# A nanobody against a DUF1697 protein

The target is a DUF1697 domain-containing protein from Secundilactobacillus, and the sequence used here may represent just one domain of it.

Target sequence: MKIMLLRGVNVGGKRRLKMADVRQLFTESGHPEAETIGATGVIIYDDPQEKIEMTLPEDIETLVVDEQVIRQALQALPEWWRQDDGWRHNAIFLLNDVKAEAVMSHVGDLNDEYEAVFLTQNIIFWSSSFADRKGYFKSEYSKLMKNPYYKQMTIRNGNTLEKIIAKIDKMKATK

The binder is a nanobody of 113 residues, numbered sequentially along its chain rather than by an antibody scheme.

Starting nanobody: DVQLQASGGGSVQAGGSLRLSCVASQNVSKSFELGWYRQVPGSQRERVALIFRRKIEYAGSVEGRFTISRDNAKNSIYLQMNNLKPEDSAVYYCRADRFYAYWGQGTQVTVSS

Computed backbone of the complex, before any changes:
């Protein structure tokens, strides 16, 4: 299956887009099976031939990720991704073929007390502590908006990838 | 790139002990997650033990019998395996990760009844 990620949808009450309208667009594009996760524009659909054609509002950027990219990432992730209480886990997806290494070349020395990073080809896994406000402001994560590739990033929180795979498995089991 | 060399495997009778070693080609700082994994042919590689910062975790099947440790001066990770059982027979791999995962080539442990 494929996953479409919409950048910047329903963030801070801006760019409001109803997920029911998004699902209707997928239905009209020949994907009545499409499922959404949450309200931030995560859509799962079956398109093995990569033939989807649709028009979203002009200012919405998208990324399409293959299911196997997410499964392989989840299998490779360090244990700290799942087990550090009080830390926030951010999966950063990169648009327009931007490489994780290009993003990281603009990142200073990580603060090992407050953050950890793991890289895949297309996803940066970045966890940081929010329990210590002084530590957060010393982190490179807190400076992410200044990265020259920031507009090529779409960020999802820690459980989103697992929710995607669980939804896919459920969708396959009911067919 | 970090290269890892695992050693210390061998054959031992049940109830015996082995000590595995893993030497890194470069300094593996406190920011690395370090661990030992094992694999039986036809199965997925399973986590045995890990160190990340001050946290140490074990798989339930080895807790109380195995001890992971590190020596930063020698760029080395160890696995002390006591009271070995036939079901502990596997290829044991060390892993170090920061930004990317790096794996050792493995060392065979064989525990006979």
């Amino acid at each position: 299956m494929k996953i479409m990620l919409l950048r910047g949808v329903n963030v801070g009450g801006k760019r409001r887009l109803k997920m029911a309208d998004v699902r209707q667009l997928f239905t009209e594009s020949g994907h009545p099976e499409a499922e959404t996760i949450g309200a931030t524009g995560v859509i799962i659909y079956d398109d093995p031939q990569e033939k989807i054609e649709m028009t979203l509002p002009e200012d919405i950027e998208t990324l399409v990720v293959d299911e196997q990219v997410i499964r392989q990432a989840l299998q490779a992730l360090p244990e700290w991704w799942r087990q550090d209480d009080g830390w926030r886990h951010n999966a950063i997806f990169l648009l327009n073929d931007v490489k994780a290494e290009a993003v990281m070349s603009h990142v200073g020395d990580l603060n090992d007390e407050y953050e950890a990073v793991f890289l895949t080809q297309n996803i940066i896994f970045w966890s940081s502590s929010f329990a210590d406000r002084k530590g957060y402001f010393k982190s490179e994560y807190s400076k992410l908006m200044k990265n020259p590739y920031y507009k090529q990033m779409t960020i999802r929180n820690g459980n989103t990838l697992e929710k995607i795979i669980a939804k896919i498995d459920k969708m396959k089991a009911t067919k | 790139d970090v290269q890892l060399q695992a050693s210390g495997g061998g054959s031992v009778q049940a109830g015996g002990s082995l000590r595995l070693s893993c030497v890194a080609s470069q300094n593996v700082s406190k920011s690395f997650e370090l661990g030992w994994y094992r694999q039986v042919p036809g199965s997925q590689r399973e986590r045995v033990a890990l160190i990340f910062r001050r946290k140490i975790e074990y798989a339930g099947s080895v807790e109380g019998r195995f001890t992971i440790s590190r020596d930063n001066a020698k760029n080395s990770i160890y696995l002390q395996m006591n009271n070995l059982k036939p079901e502990d027979s596997a290829v044991y791999y060390c892993r170090a990760d920061r930004f990317y995962a790096y794996w050792g080539q493995g060392t065979q442990v064989t525990v006979s009844s």

The site on the target combines a helical stretch around Glu79 and Trp80, a strand carrying Val117, Phe118 and Leu119, and neighbouring loops rich in acidic residues. At the outset, the nanobody's CDR1 and CDR2 meet the Glu79 and Trp80 region, while Phe99 of CDR3 forms backbone hydrogen bonds with the strand.

All structures and outcomes here are computed, so each judgment rests on a prediction and not on an assay. Every candidate is made from, and compared with, the best design so far, called the working design. Mutations always refer to the nanobody.

## CDR2 and its neighbours

The first candidate combines Val28 to Ile in CDR1 with Glu57 to Asp in CDR2. The predicted verdict on binding: improved. Neither side chain at position 28 makes steady contact with the target, and the shorter Asp57 gives up the hydrogen bond that Glu57 made to the target's Gln83. That bond appears dispensable, but the contacts do not explain the gain. Both mutations enter the working design.

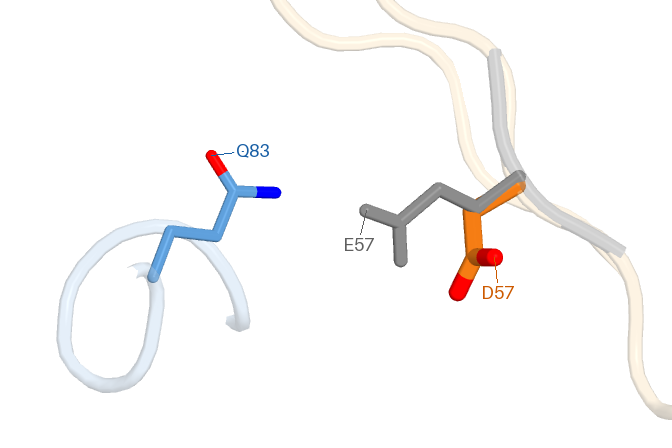
Glu57 to Asp beside the target's Gln83, with the old side chain gray, the new one orange and target residues blue. Only one of the repeated predictions is pictured each time, with dashes for its possible hydrogen bonds; some don't hold up in repeat predictions, and the text doesn't count them.

The next candidate makes two CDR2 mutations, Phe52 to Tyr and Tyr58 to Val. In brief, predicted binding is much worse. Phe52 rests against the target's Trp80, whereas Tyr58 has no lasting contact. The variant cannot be placed on the target with confidence, so this comparison cannot apportion the damage. The pair is dropped.

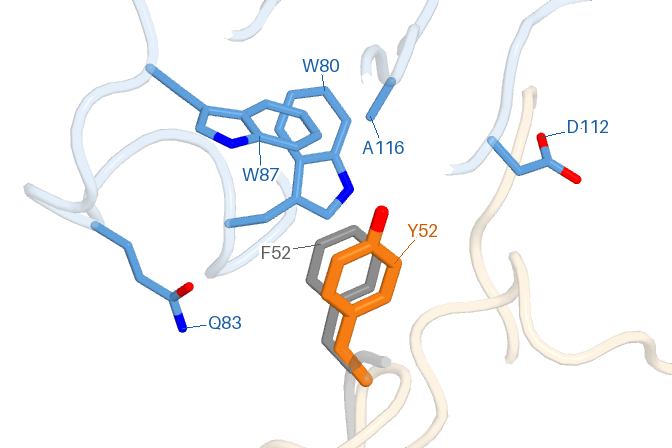
Phe52 to Tyr, with the variant laid onto the earlier design's pose near the target's Trp80, Gln83 and Trp87.

If the nanobody undergoes Leu50 to Asn in CDR2 and Arg95 to Trp in CDR3, its complex is predicted to form far less readily. Leu50 lies against the target's Glu79, and Arg95 hydrogen bonds to the backbone of the target's Ala76. Asparagine offers less nonpolar surface, and tryptophan replaces a flexible donor with a rigid ring. Either could be why no reliable binding arrangement emerges, and neither is kept.

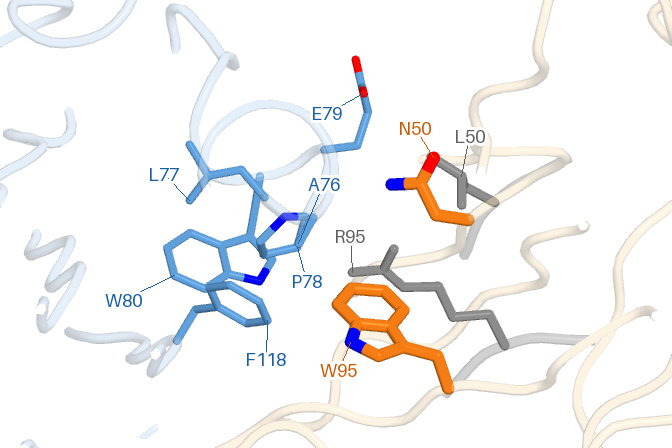
Arg95 to Trp and Leu50 to Asn near the target's Ala76, Pro78, Glu79 and Trp80.

As a result of Phe52 to Tyr alone, predicted affinity falls steeply. The ring still touches the target's Trp80, but the neighbouring Arg53 loses its hydrogen bond to the backbone of the target's Glu115. In this setting, the added hydroxyl may disturb how the loop sits. Phe52 stays.

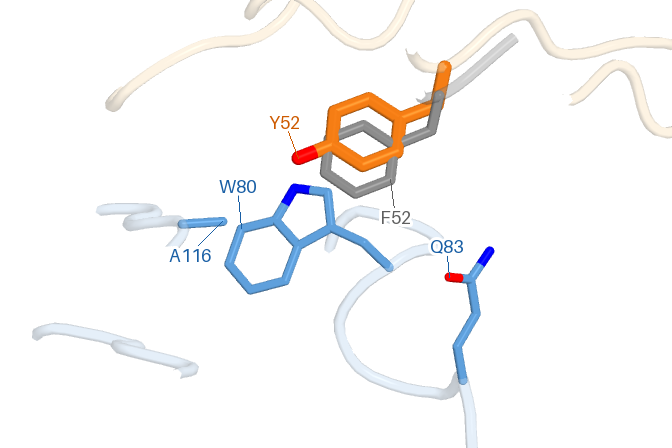
Phe52 to Tyr beside the target's Trp80, Gln83 and Ala116.

## Polar contacts across the site

The variant with Arg95 to Met and Tyr100 to Ser, both in CDR3, is expected to lose much of its affinity. Methionine cannot supply Arg95's hydrogen bond to the target's Ala76. Serine is probably too short to replace Tyr100, which hydrogen bonds to the target's Glu101 and lies against both Glu101 and Leu119. No dependable complex is modelled, leaving the two effects unresolved, and the pair is set aside.

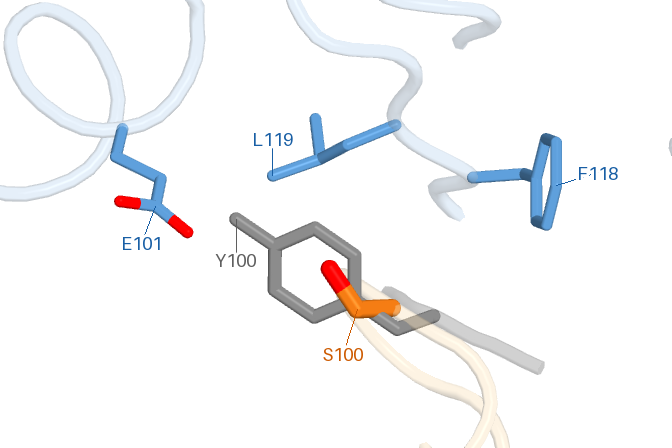
Tyr100 to Ser near the target's Glu101, Phe118 and Leu119.

With Lys55 to Asn in CDR2, the target is predicted to be engaged less well than by the working design. Lys55 only grazes the target's Gln83 and Asp85, and asparagine grazes Gln83 alone. The nanobody's Ser31 also loses a hydrogen bond to the target's Asp112. A positive charge near Asp85 may help even without close contact. Lys55 is retained.

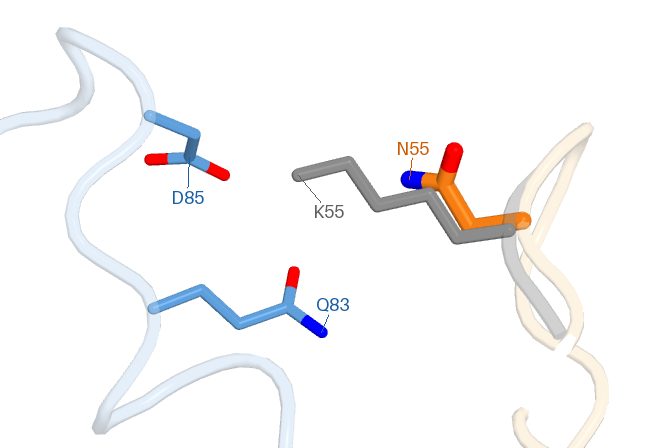
Lys55 to Asn near the target's Gln83 and Asp85.

## CDR1 and the region around Asp112

For Leu34 to Gln in CDR1, the computed verdict is improved binding. Neither residue holds a contact with the target, but the nanobody's Phe32 now settles against the target's Trp80, Leu110 and Ala116. Meanwhile, Ser31 lets go of the target's Asp112, and Arg53 loses its bond to the Glu115 backbone. Gln34 seems to act indirectly, repositioning CDR1 so that an aromatic ring covers nonpolar surface. It joins the working design.

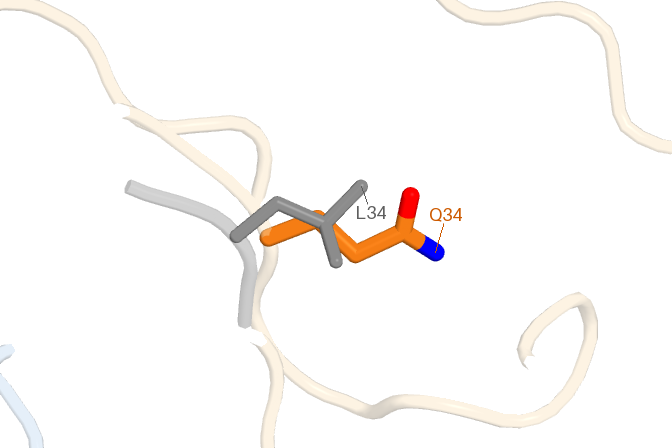
Leu34 to Gln, with no target residue close enough to be drawn.

Arg98 to Asn in CDR3 can be summed up as much worse for predicted binding. Arg98 forms a salt bridge with the target's Asp112, which a short, neutral asparagine cannot reproduce. The variant has no convincing position on the target, suggesting that the arginine's charge or reach helps locate CDR3. Arg98 remains.

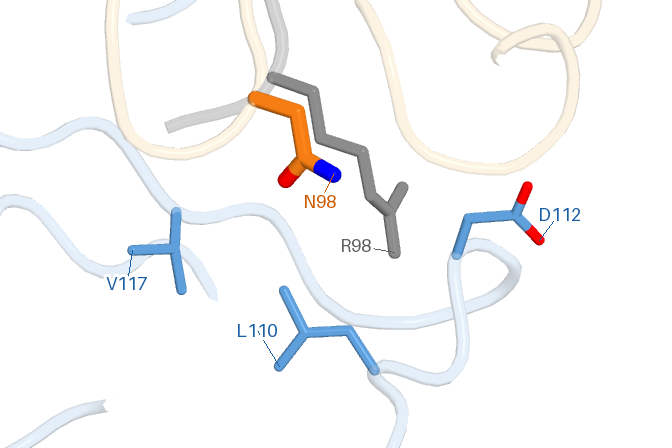
Arg98 to Asn near the target's Leu110, Asp112 and Val117.

If Ile28 to Val and Gln34 to Leu restore two starting residues, the complex is expected to form far less readily. Neither position touches the target steadily, yet Phe32 withdraws from the target's Trp80, Leu110 and Ala116. Ser31 and Arg53 regain contacts around the target's Asp112 and Glu115, apparently without compensating. This mirrors the earlier rearrangement and supports an indirect role for Gln34, though Ile28 may also contribute. Both are preserved.

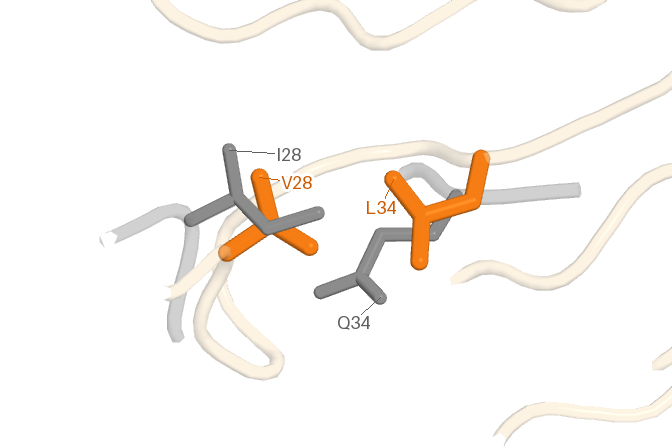
Ile28 to Val and Gln34 to Leu, with no target residue near enough to appear.

## The target's acidic side chains

As a result of Arg54 to Glu in CDR2 and Tyr100 to Phe in CDR3, modelled affinity decreases. The charge reversal removes a salt bridge to the target's Glu113. Phe100 still lies against the target's Leu119 and touches Glu101, but lacks the hydroxyl that bonded to that glutamate. Each mutation removes a polar interaction, so either may be responsible. Neither is adopted.

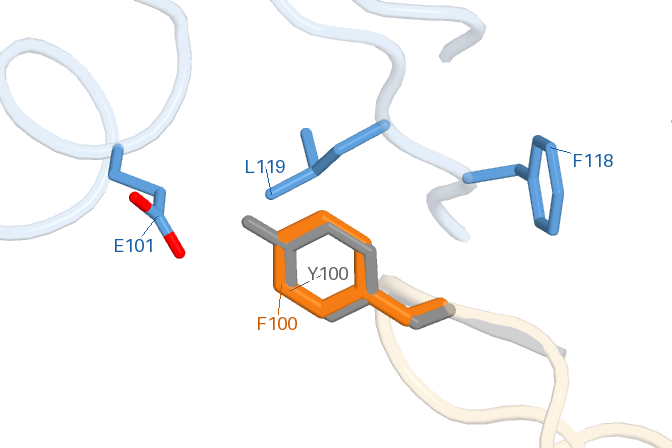
Tyr100 to Phe beside the target's Glu101, Phe118 and Leu119.

The candidate combining Arg53 to Tyr with Arg98 to Asn is predicted to lose a great deal of affinity. Arg53 touches the target's Trp87, bonds to the backbone of Asp112 and Glu113, and forms a salt bridge with Glu113. Tyr53 merely rests against those two acidic residues, while Asn98 loses the Asp112 salt bridge. The nanobody's Phe32 and Phe52 also shed contacts. Because Asn98 is very damaging alone, the cost of Tyr53 is uncertain. Both arginines stay.

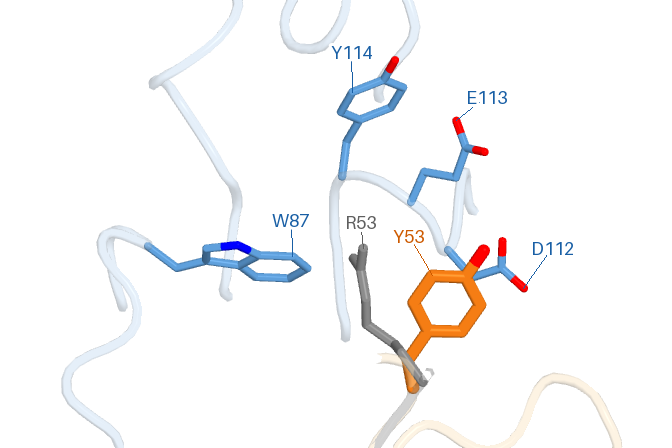
Arg53 to Tyr near the target's Trp87, Asp112, Glu113 and Tyr114.

## Aromatic rings around Trp80

With Phe32 to Trp and Phe52 to Tyr in place, predicted engagement is worse than for the working design. Phe32 covers the target's Trp80, Leu110, Ala116 and Val117, but Trp32 maintains none of these contacts, perhaps because it is too large to fit. Tyr52 keeps the target's Trp80 while losing Trp87 and Ala116, and Arg54 loses its salt bridge to the target's Glu113. The pair is discarded.

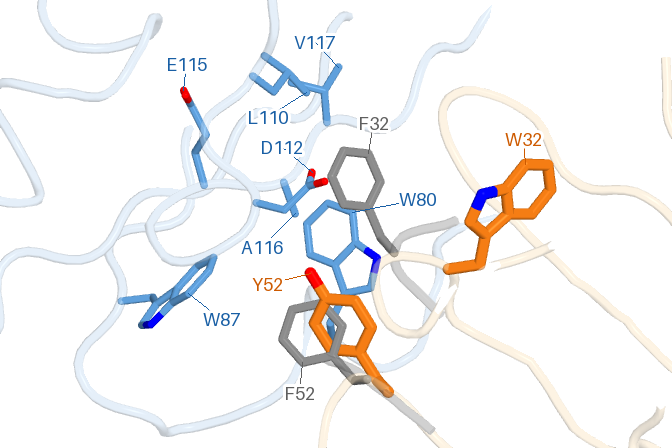
Phe32 to Trp and Phe52 to Tyr among the target's Trp80, Trp87, Leu110, Ala116 and Val117.

For Phe52 to Tyr alone, now in the presence of Gln34, the predicted verdict on binding is steady. Tyr52 stays on the target's Trp80, trades Trp87 and Ala116 for Glu79 and Gln83, and hydrogen bonds to Gln83. Arg53 gains a salt bridge to the target's Asp85, but Asp57 sits close to the like-charged Glu79. These changes may roughly cancel, and the working design keeps Phe52.

The same mutation is very costly with Leu34, so its effect depends on context. Its neutrality here also points to Trp32 as the likely cause of the preceding loss.

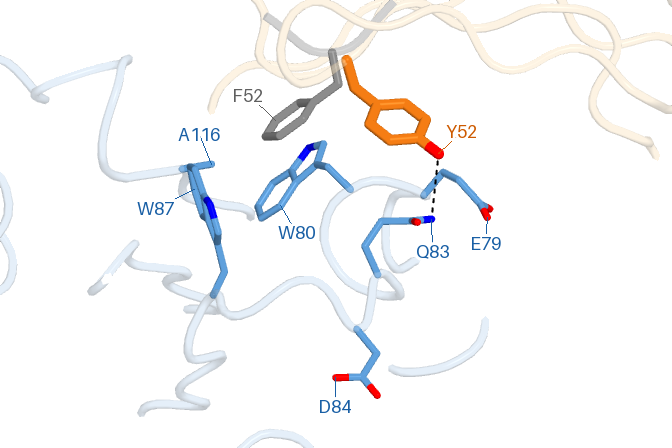
Phe52 to Tyr near the target's Glu79, Trp80, Gln83 and Trp87.

## The strand and the adjoining helix

Asp97 to Leu with Phe99 to Trp, both in CDR3, comes out much worse in the prediction. Leu97 touches the target's Pro78 and Phe118 but cannot make Asp97's hydrogen bond to Trp80. Trp99 contacts the same target residues as Phe99, namely Met104, Leu110, Val117 and Leu119, yet loses the backbone hydrogen bond to Val117. The nanobody's Glu33 also releases the target's Glu79. Added bulk may displace the loop, though the mutations cannot be judged separately. Neither is kept.

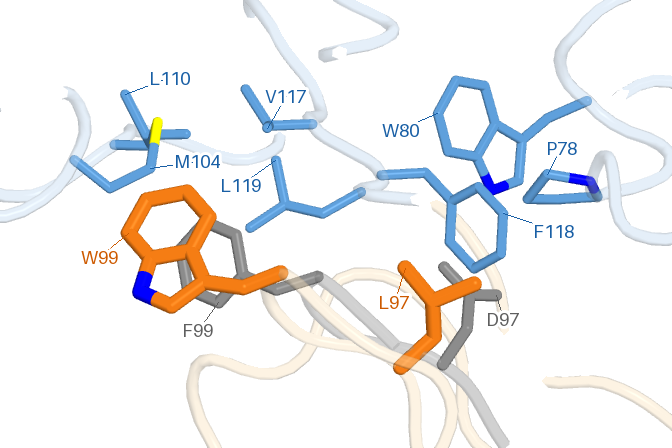
Phe99 to Trp and Asp97 to Leu against the target's Trp80, Met104, Val117, Phe118 and Leu119.

If the nanobody undergoes Ser31 to Phe in CDR1 and Asp57 to Leu in CDR2, the complex is expected to form more readily. Position 31 has no steady contact before or after. Leu57, unlike Asp57, packs against the target's Glu79, plausibly gaining nonpolar contact while removing a repulsive charge. Phe52 shifts from the target's Trp87 and Ala116 toward Glu79 and Gln83, and Arg53 exchanges a backbone bond to Glu113 for one to Trp80. Leu57 offers the more direct explanation, but it is not tested alone. Both mutations are carried forward.

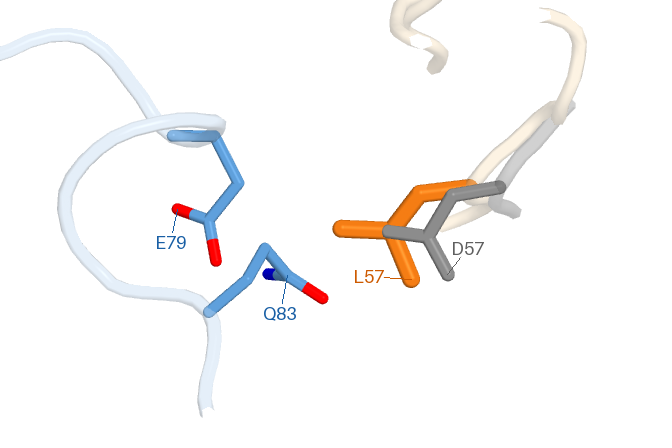
Asp57 to Leu beside the target's Glu79 and Gln83.

As a result of Phe52 to Lys and Asp97 to Phe, predicted affinity drops sharply. Lysine removes the ring lying against the target's Glu79, Trp80 and Gln83. Phenylalanine removes Asp97's hydrogen bond to Trp80 and may crowd the target's Pro78 and Phe118. With no trustworthy model of the complex, these remain possibilities. The working design is unchanged.

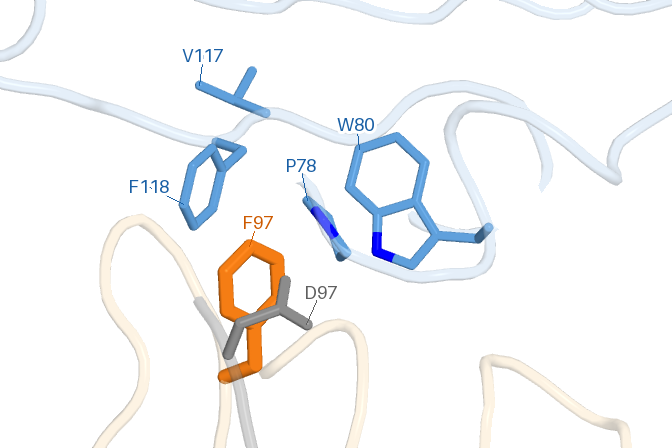
Asp97 to Phe near the target's Pro78, Trp80, Val117 and Phe118.

## The resulting interface

The best design carries Val28 to Ile, Ser31 to Phe, Leu34 to Gln and Glu57 to Leu. It is predicted to bind far better than the starting nanobody, and its interface is modelled with confidence. Of the four new side chains, only Leu57 contacts the target steadily.

Final nanobody: DVQLQASGGGSVQAGGSLRLSCVASQNISKFFEQGWYRQVPGSQRERVALIFRRKILYAGSVEGRFTISRDNAKNSIYLQMNNLKPEDSAVYYCRADRFYAYWGQGTQVTVSS

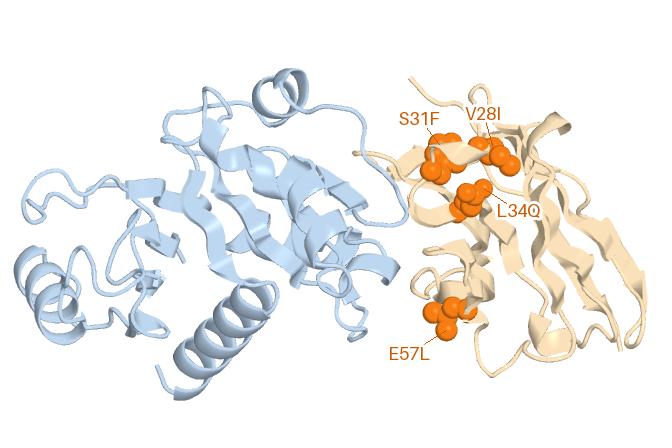
The whole final complex, with the target pale blue, the nanobody pale orange and the side chains that differ from the start as orange spheres.

## What this target asks of a binder

The predictions favor phenylalanines at nanobody positions 32 and 99, covering the target's nonpolar surface around Leu110 and Val117, with the backbone of Phe99 bonded to the strand. Gln34 appears to support this arrangement from outside the interface. The target's Trp80 is met by Phe32, a second ring at position 52 and hydrogen bonds from Glu33 and Asp97. Leu50 and Leu57 supply nonpolar contact with its Glu79.

Around this centre, the predictions favor positive side chains: Arg47 at the target's Glu79, Arg53 and Lys55 at Asp85, and Arg54 at Glu113. Tyr100 adds a hydroxyl for the target's Glu101. Arg98 is worth keeping because its replacement is so costly, although its salt bridge is not among the final contacts.

The predictions discourage removing positive charge near the acidic loops and enlarging Phe32. With less certainty, since these mutations come only in pairs, they also disfavor an acid at position 54 or 57, bulky nonpolar residues at 97, tryptophan at 99 and replacement of Arg95.